# Side-chain substitutions in a nanobody against the ketoreductase Nor-1

The target is the aflatoxin biosynthesis ketoreductase Nor-1, from leotiomyceta.

Target sequence: MAPTIVLISGANRGIGKGILELYLSKPNHTVIAANRDPNHPSSKALADLPKGEGSSLVLVKVDATVSTDALEAVKQLGSQGIDHIDIVIANAGVCYAWPKVSEVKAEDIQGHFVPNVHGFVWLYQATLPLLKKSKLGKFISIGSSAGYLTVSLLPNLNSLSNQLDMPNSAYAPSKVAVHWLTKAIHREEPTLIAFPIDPGWVQTDLGNIGANHFGFDAAPLGVAECAAGLDKVIAESTRETHGGKFYKWDGEVLPW

Starting nanobody, numbered sequentially along the chain: ELQLVESGGGLVQAGGSLTVSCAASGFNFSTNVMGWSRQAPGKERELVAAILSDGDAAYADTVKGRFTISRDNAKNTLYLQMNSLKPEDTAMYYCAKLFGFAGGFGAYWGQGTQVTVSG

All structures here, and every gain, loss or neutral effect, are computed rather than measured.

## Round 1: N32G, A58L, G106F and Y108G

Predicted affinity falls sharply relative to the starting design, which remains the reference, meaning the best design so far. In that design, binder N32 hydrogen-bonds to target K248, A58 lies against target G215 and F216, and Y108 rests on target S161 and N162. The new glycines remove two contacting side chains, while leucine and phenylalanine add bulk near the target surface. The variant cannot be placed reliably, so lost contacts and crowding both remain possible causes.

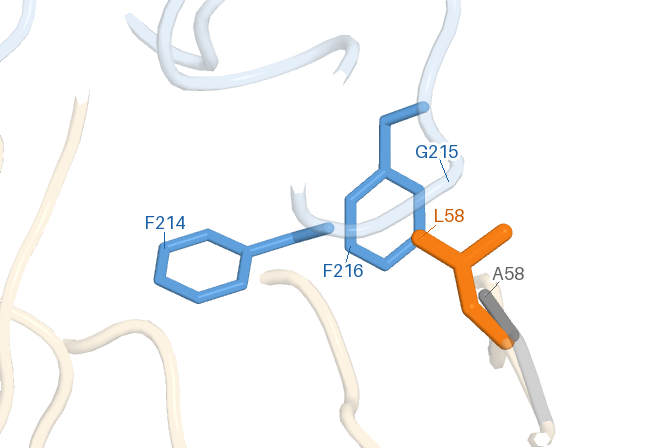
Binder A58L, laid onto the reference pose beside target F214, G215 and F216, with the old side chain gray, the new one orange and target residues blue. Here and below, any dashes link polar atoms that lie close in one sampled model; the text follows the consensus of the predictions, so the two can differ.

## Round 2: L98M

This substitution is predicted to be neutral and is not retained. L98, in the binder's CDR3 loop, touches target F214, whereas the more flexible methionine finds no lasting partner. Elsewhere, binder F101 gains a contact with target N168. Either the leucine contact contributes little or the two changes offset each other.

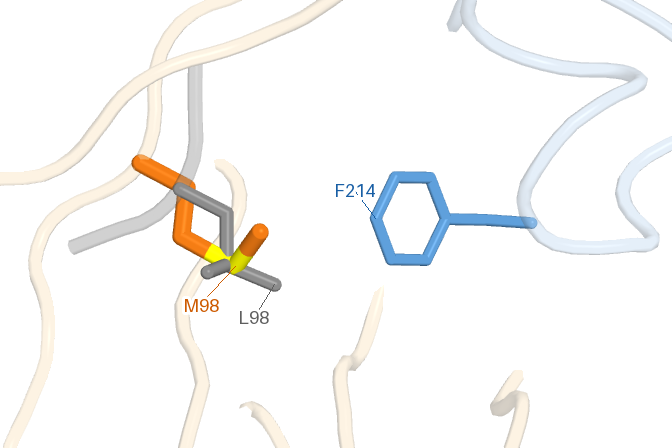
Binder L98M beside target F214.

## Round 3: L98I, F105Y and G106A

Predicted affinity holds roughly level, and the reference stands. Binder I98 loses target F214 and only grazes W201. Binder F105 lies across target G210, H213 and F214, but tyrosine keeps only F214. In return, the methyl group of binder A106 meets target L164, which may compensate for the lost packing.

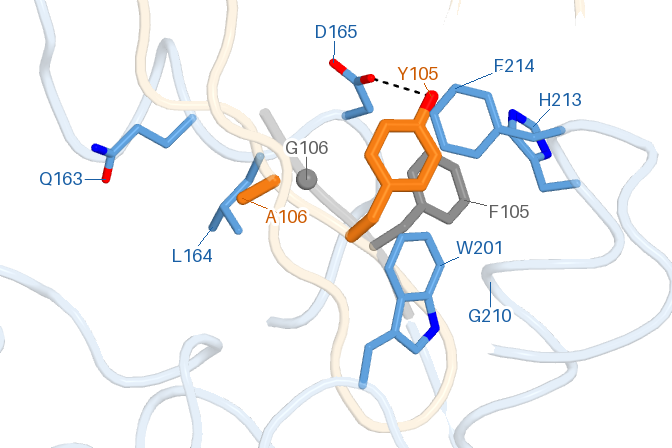
Binder F105Y and G106A near target L164, G210, H213 and F214.

## Round 4: F27K, N32T, F99S and F105Y

The variant underperforms in silico and is discarded. It removes two binder rings: F99, which rests on target S145, and F27, which only skims target E252. It also replaces the asparagine that bonds to target K248. No dependable pose emerges, so the new contacts are unknown, although F105Y has already appeared in a neutral combination.

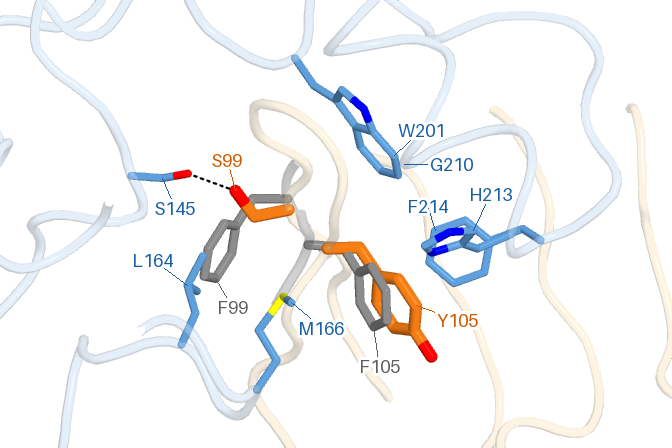
Binder F105Y and F99S near target S145, W201, H213 and F214.

## Round 5: A57V, G100L, G104W and A107N

Together these substitutions are predicted to be deleterious, and none is kept. Each enlarges a small residue at the fringe of contact: binder G100, for instance, approaches target S145, G200 and W201, and G104 approaches target W98, M166 and G210. Glycine permits tight turns and close approach, so the added bulk may distort CDR3. The variant's placement is too uncertain to confirm this.

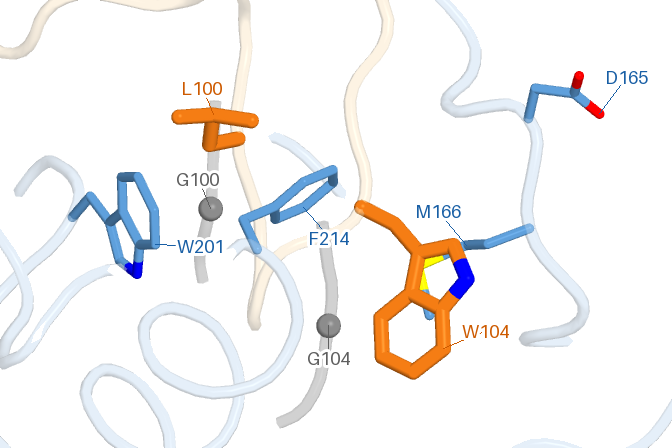
Binder G100L and G104W with target D165, M166, W201 and F214.

## Round 6: T31K, N32D, F105L and Y108T

In silico, the variant about matches the reference and does not replace it. In CDR1, T31K gives up a hydrogen bond to target D250. N32D turns the hydrogen bond with target K248 into a salt bridge, but brings negative charge close to target E252.

In CDR3, L105 packs against target W201 and F214, suggesting that an aliphatic group can substitute for the ring. Binder T108 exchanges the tyrosine's packing for a hydrogen bond to target N162. The gains and losses plausibly cancel.

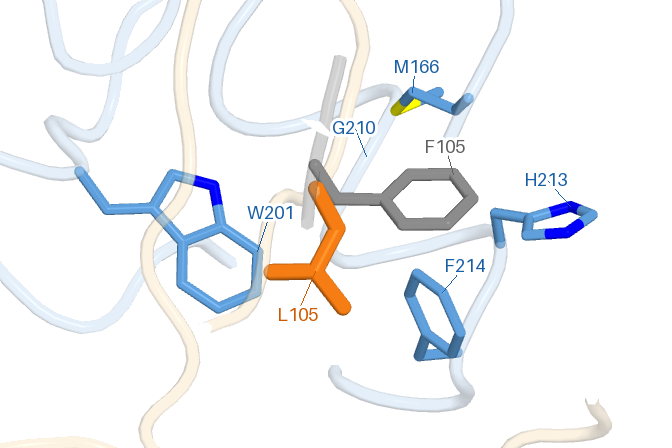
Binder F105L among target M166, W201, G210, H213 and F214.

## Round 7: N28S, L52V, L98M and G100K

The modelled interface deteriorates severely, leaving the reference unchanged. L52V shortens a side chain that touches target F216, and G100K introduces a long, charged one near target W201. Since L98M alone is neutral, suspicion falls on the other substitutions, but there is no trustworthy pose to distinguish them.

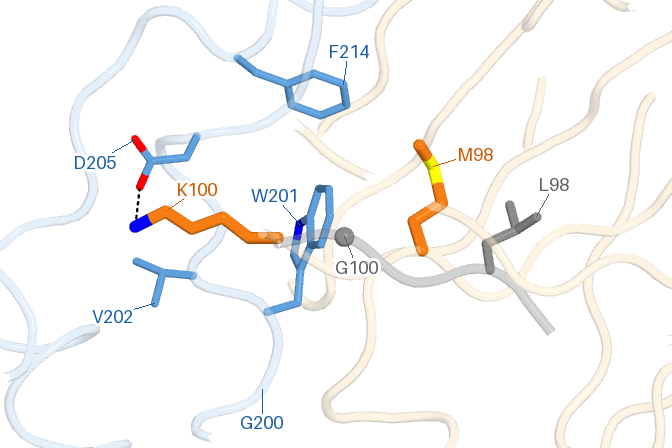
Binder G100K and L98M near target G200, W201, D205 and F214.

## Round 8: F27K, A58M and Y108N

Predicted affinity falls, and the set is dropped. Y108N removes the ring lying on target S161 and N162, while A58M lengthens the side chain facing target G215 and F216. Binder F27 hardly reaches the target, so any cost of replacing it might lie in the shape of CDR1. The variant's binding geometry is unresolved, leaving these explanations tentative.

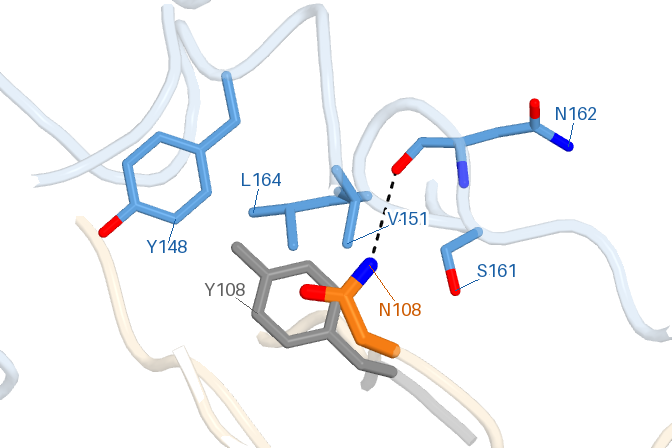
Binder Y108N near target Y148, S161, N162 and L164.

## Round 9: F27H, G100I and A107H

This combination underperforms by a wide margin in silico and is not adopted. All three original residues make only glancing contacts, and the variant has no convincing pose, so contacts do not explain the loss. Branched isoleucine at binder position 100 may prevent a backbone conformation that glycine allows.

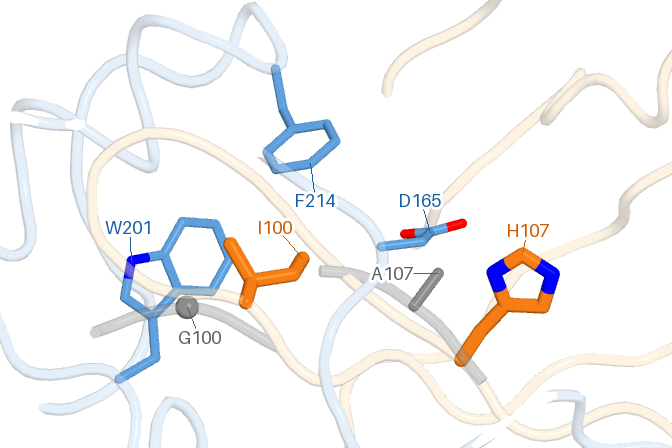
Binder G100I and A107H with target D165, W201 and F214.

## Round 10: A58D, G100N and A107Y

The set is predicted to be strongly deleterious, and the reference stays. A58D puts a charge beside the nonpolar target F216, and A107Y adds bulk near target S161 and D165, though the complex is not modelled with confidence. Hydrophobic, charged and polar replacements for binder G100 have now all accompanied losses. This suggests a need for glycine itself, although none of those substitutions is isolated.

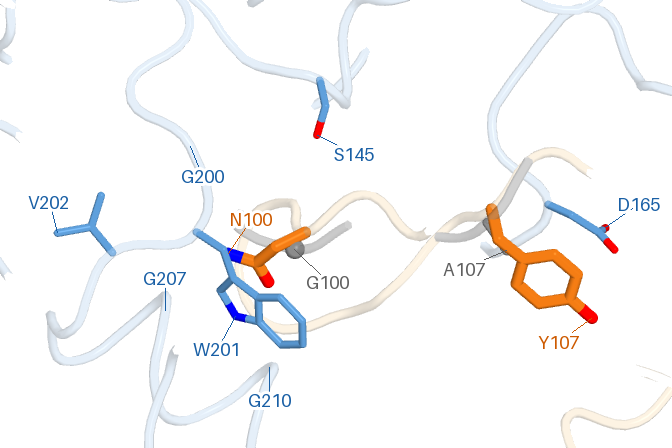
Binder G100N and A107Y near target S145, D165, G200 and W201.

## Round 11: L52M

Predicted affinity rises, and the variant becomes the reference. In CDR2, leucine touches target F216; methionine keeps that contact and also reaches target P220. Its longer, unbranched chain appears suited to spanning the two nonpolar rings. Other contacts shift too: binder D56 meets target F216, A102 meets target Y171, and Y108 leaves target S161.

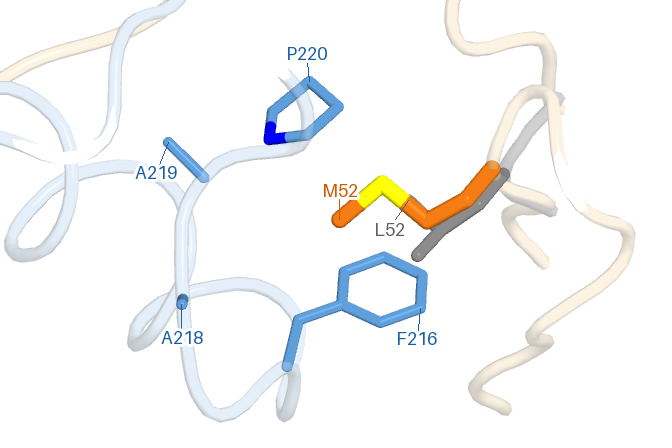
Binder L52M beside target F216, A218, A219 and P220.

## Round 12: A58N, F105Y and A107I

The modelled interface improves, and all three substitutions join M52 in the new reference. Binder N58 packs against target G215 and F216 and hydrogen-bonds to the backbone of target F214. Its amide can donate a hydrogen bond, unlike the leucine, methionine and aspartate side chains tried earlier.

Binder Y105 keeps target H213 and F214, adds M166 and hydrogen-bonds to H213. Binder I107 reaches target F214, whereas alanine only brushed target L164. Any of these gains could account for the result.

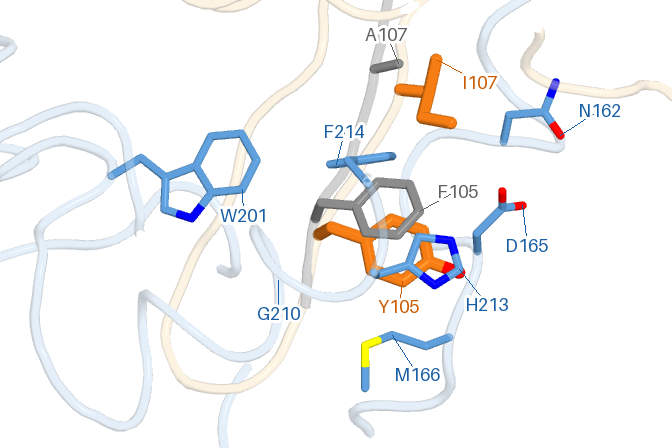
Binder F105Y and A107I near target M166, H213 and F214.

## Round 13: G26E, F27V, G103R and Y105R

Predicted affinity falls steeply, so the reference is retained. There, the backbone of binder G103 hydrogen-bonds to target W98 and to the backbone of target L206, a close approach that arginine could obstruct. Y105R swaps a ring for a charge beside target M166, H213 and F214, and G26E risks repulsion from target E252. With no credible pose for the variant, these causes cannot be separated.

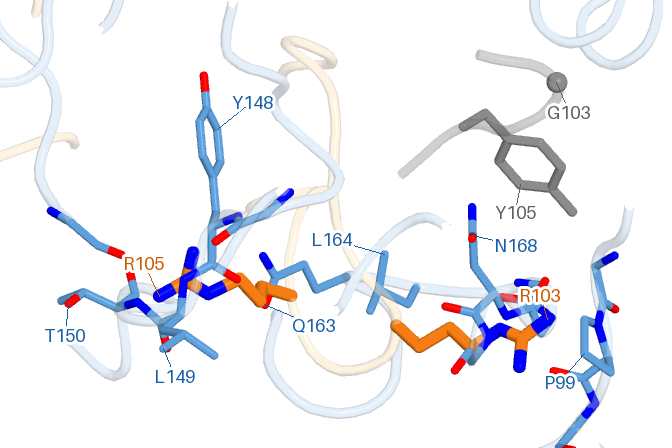
Binder Y105R and G103R, laid onto the reference pose near target W98, Y148, L164 and M166.

## Round 14: S53P, D56K, F99D and Y105F

The combination is predicted to be beneficial and becomes the reference. Binder P53 settles against target P220, which serine only grazed, and may also stiffen CDR2. Binder K56, like the aspartate before it, scarcely reaches target F216.

F99D loses the packing on target S145, leaving faint contacts with target W201 and F214. Y105F gives up target M166 and the hydrogen bond to H213, but still lies on H213 and F214. The proline contact is a plausible contributor, yet the contacts do not fully explain a net gain.

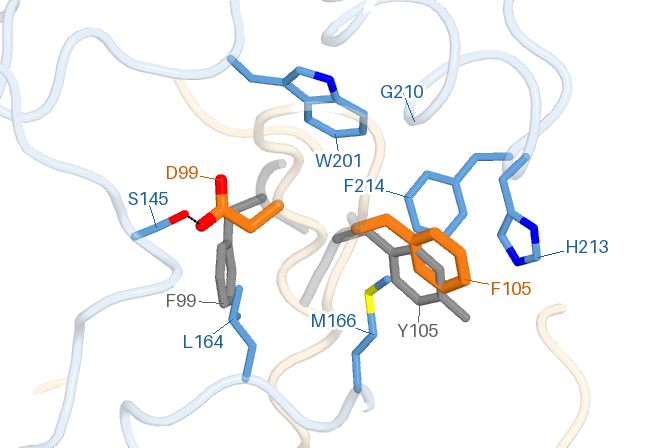
Binder Y105F and F99D near target S145, M166, W201, H213 and F214.

## The resulting design

The round 14 variant is the best overall and far outperforms the starting nanobody in silico, with a confidently modelled interface. It carries L52M, S53P, D56K, A58N, F99D and A107I; position 105 is back to phenylalanine.

Final sequence: ELQLVESGGGLVQAGGSLTVSCAASGFNFSTNVMGWSRQAPGKERELVAAIMPDGKANYADTVKGRFTISRDNAKNTLYLQMNSLKPEDTAMYYCAKLDGFAGGFGIYWGQGTQVTVSG

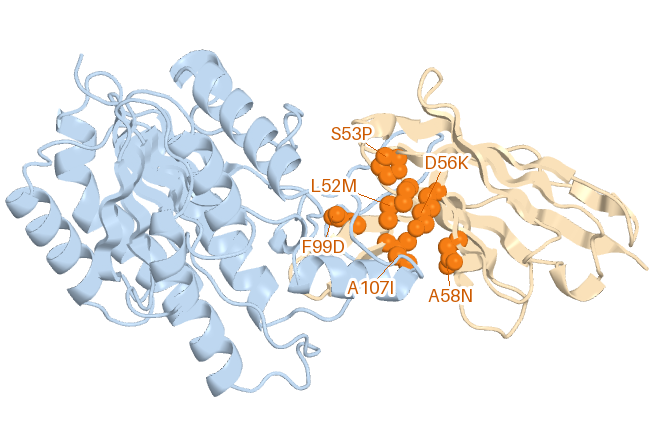
The final complex, with the target pale blue, the binder pale orange and side chains that differ from the start as orange spheres.

## What the predictions favor

The predictions favor nonpolar coverage of target F214, F216 and P220. In the binder's CDR2, this means methionine at 52, the only benefit shown in isolation, together with proline at 53 and an asparagine at 58 that also bonds to the target backbone. Binder L47, L98, F105 and I107 surround target F214. Binder position 105 accommodates phenylalanine, tyrosine or leucine in suitable combinations, and position 99 need not be aromatic.

The tip of CDR3 supplies close contacts: F101 meets target A146, A102 fits against target C95, Y171 and L206, and G103 bonds to the backbone of target L206. In CDR1, the small polar N28 and T31 hydrogen-bond to target D250.

The changes to avoid are inferred from combined substitutions. The predictions disfavor enlarging binder glycines 100, 103 and 104, replacing binder F27, and placing a charge at binder position 58 or 105, next to the target's aromatic patch.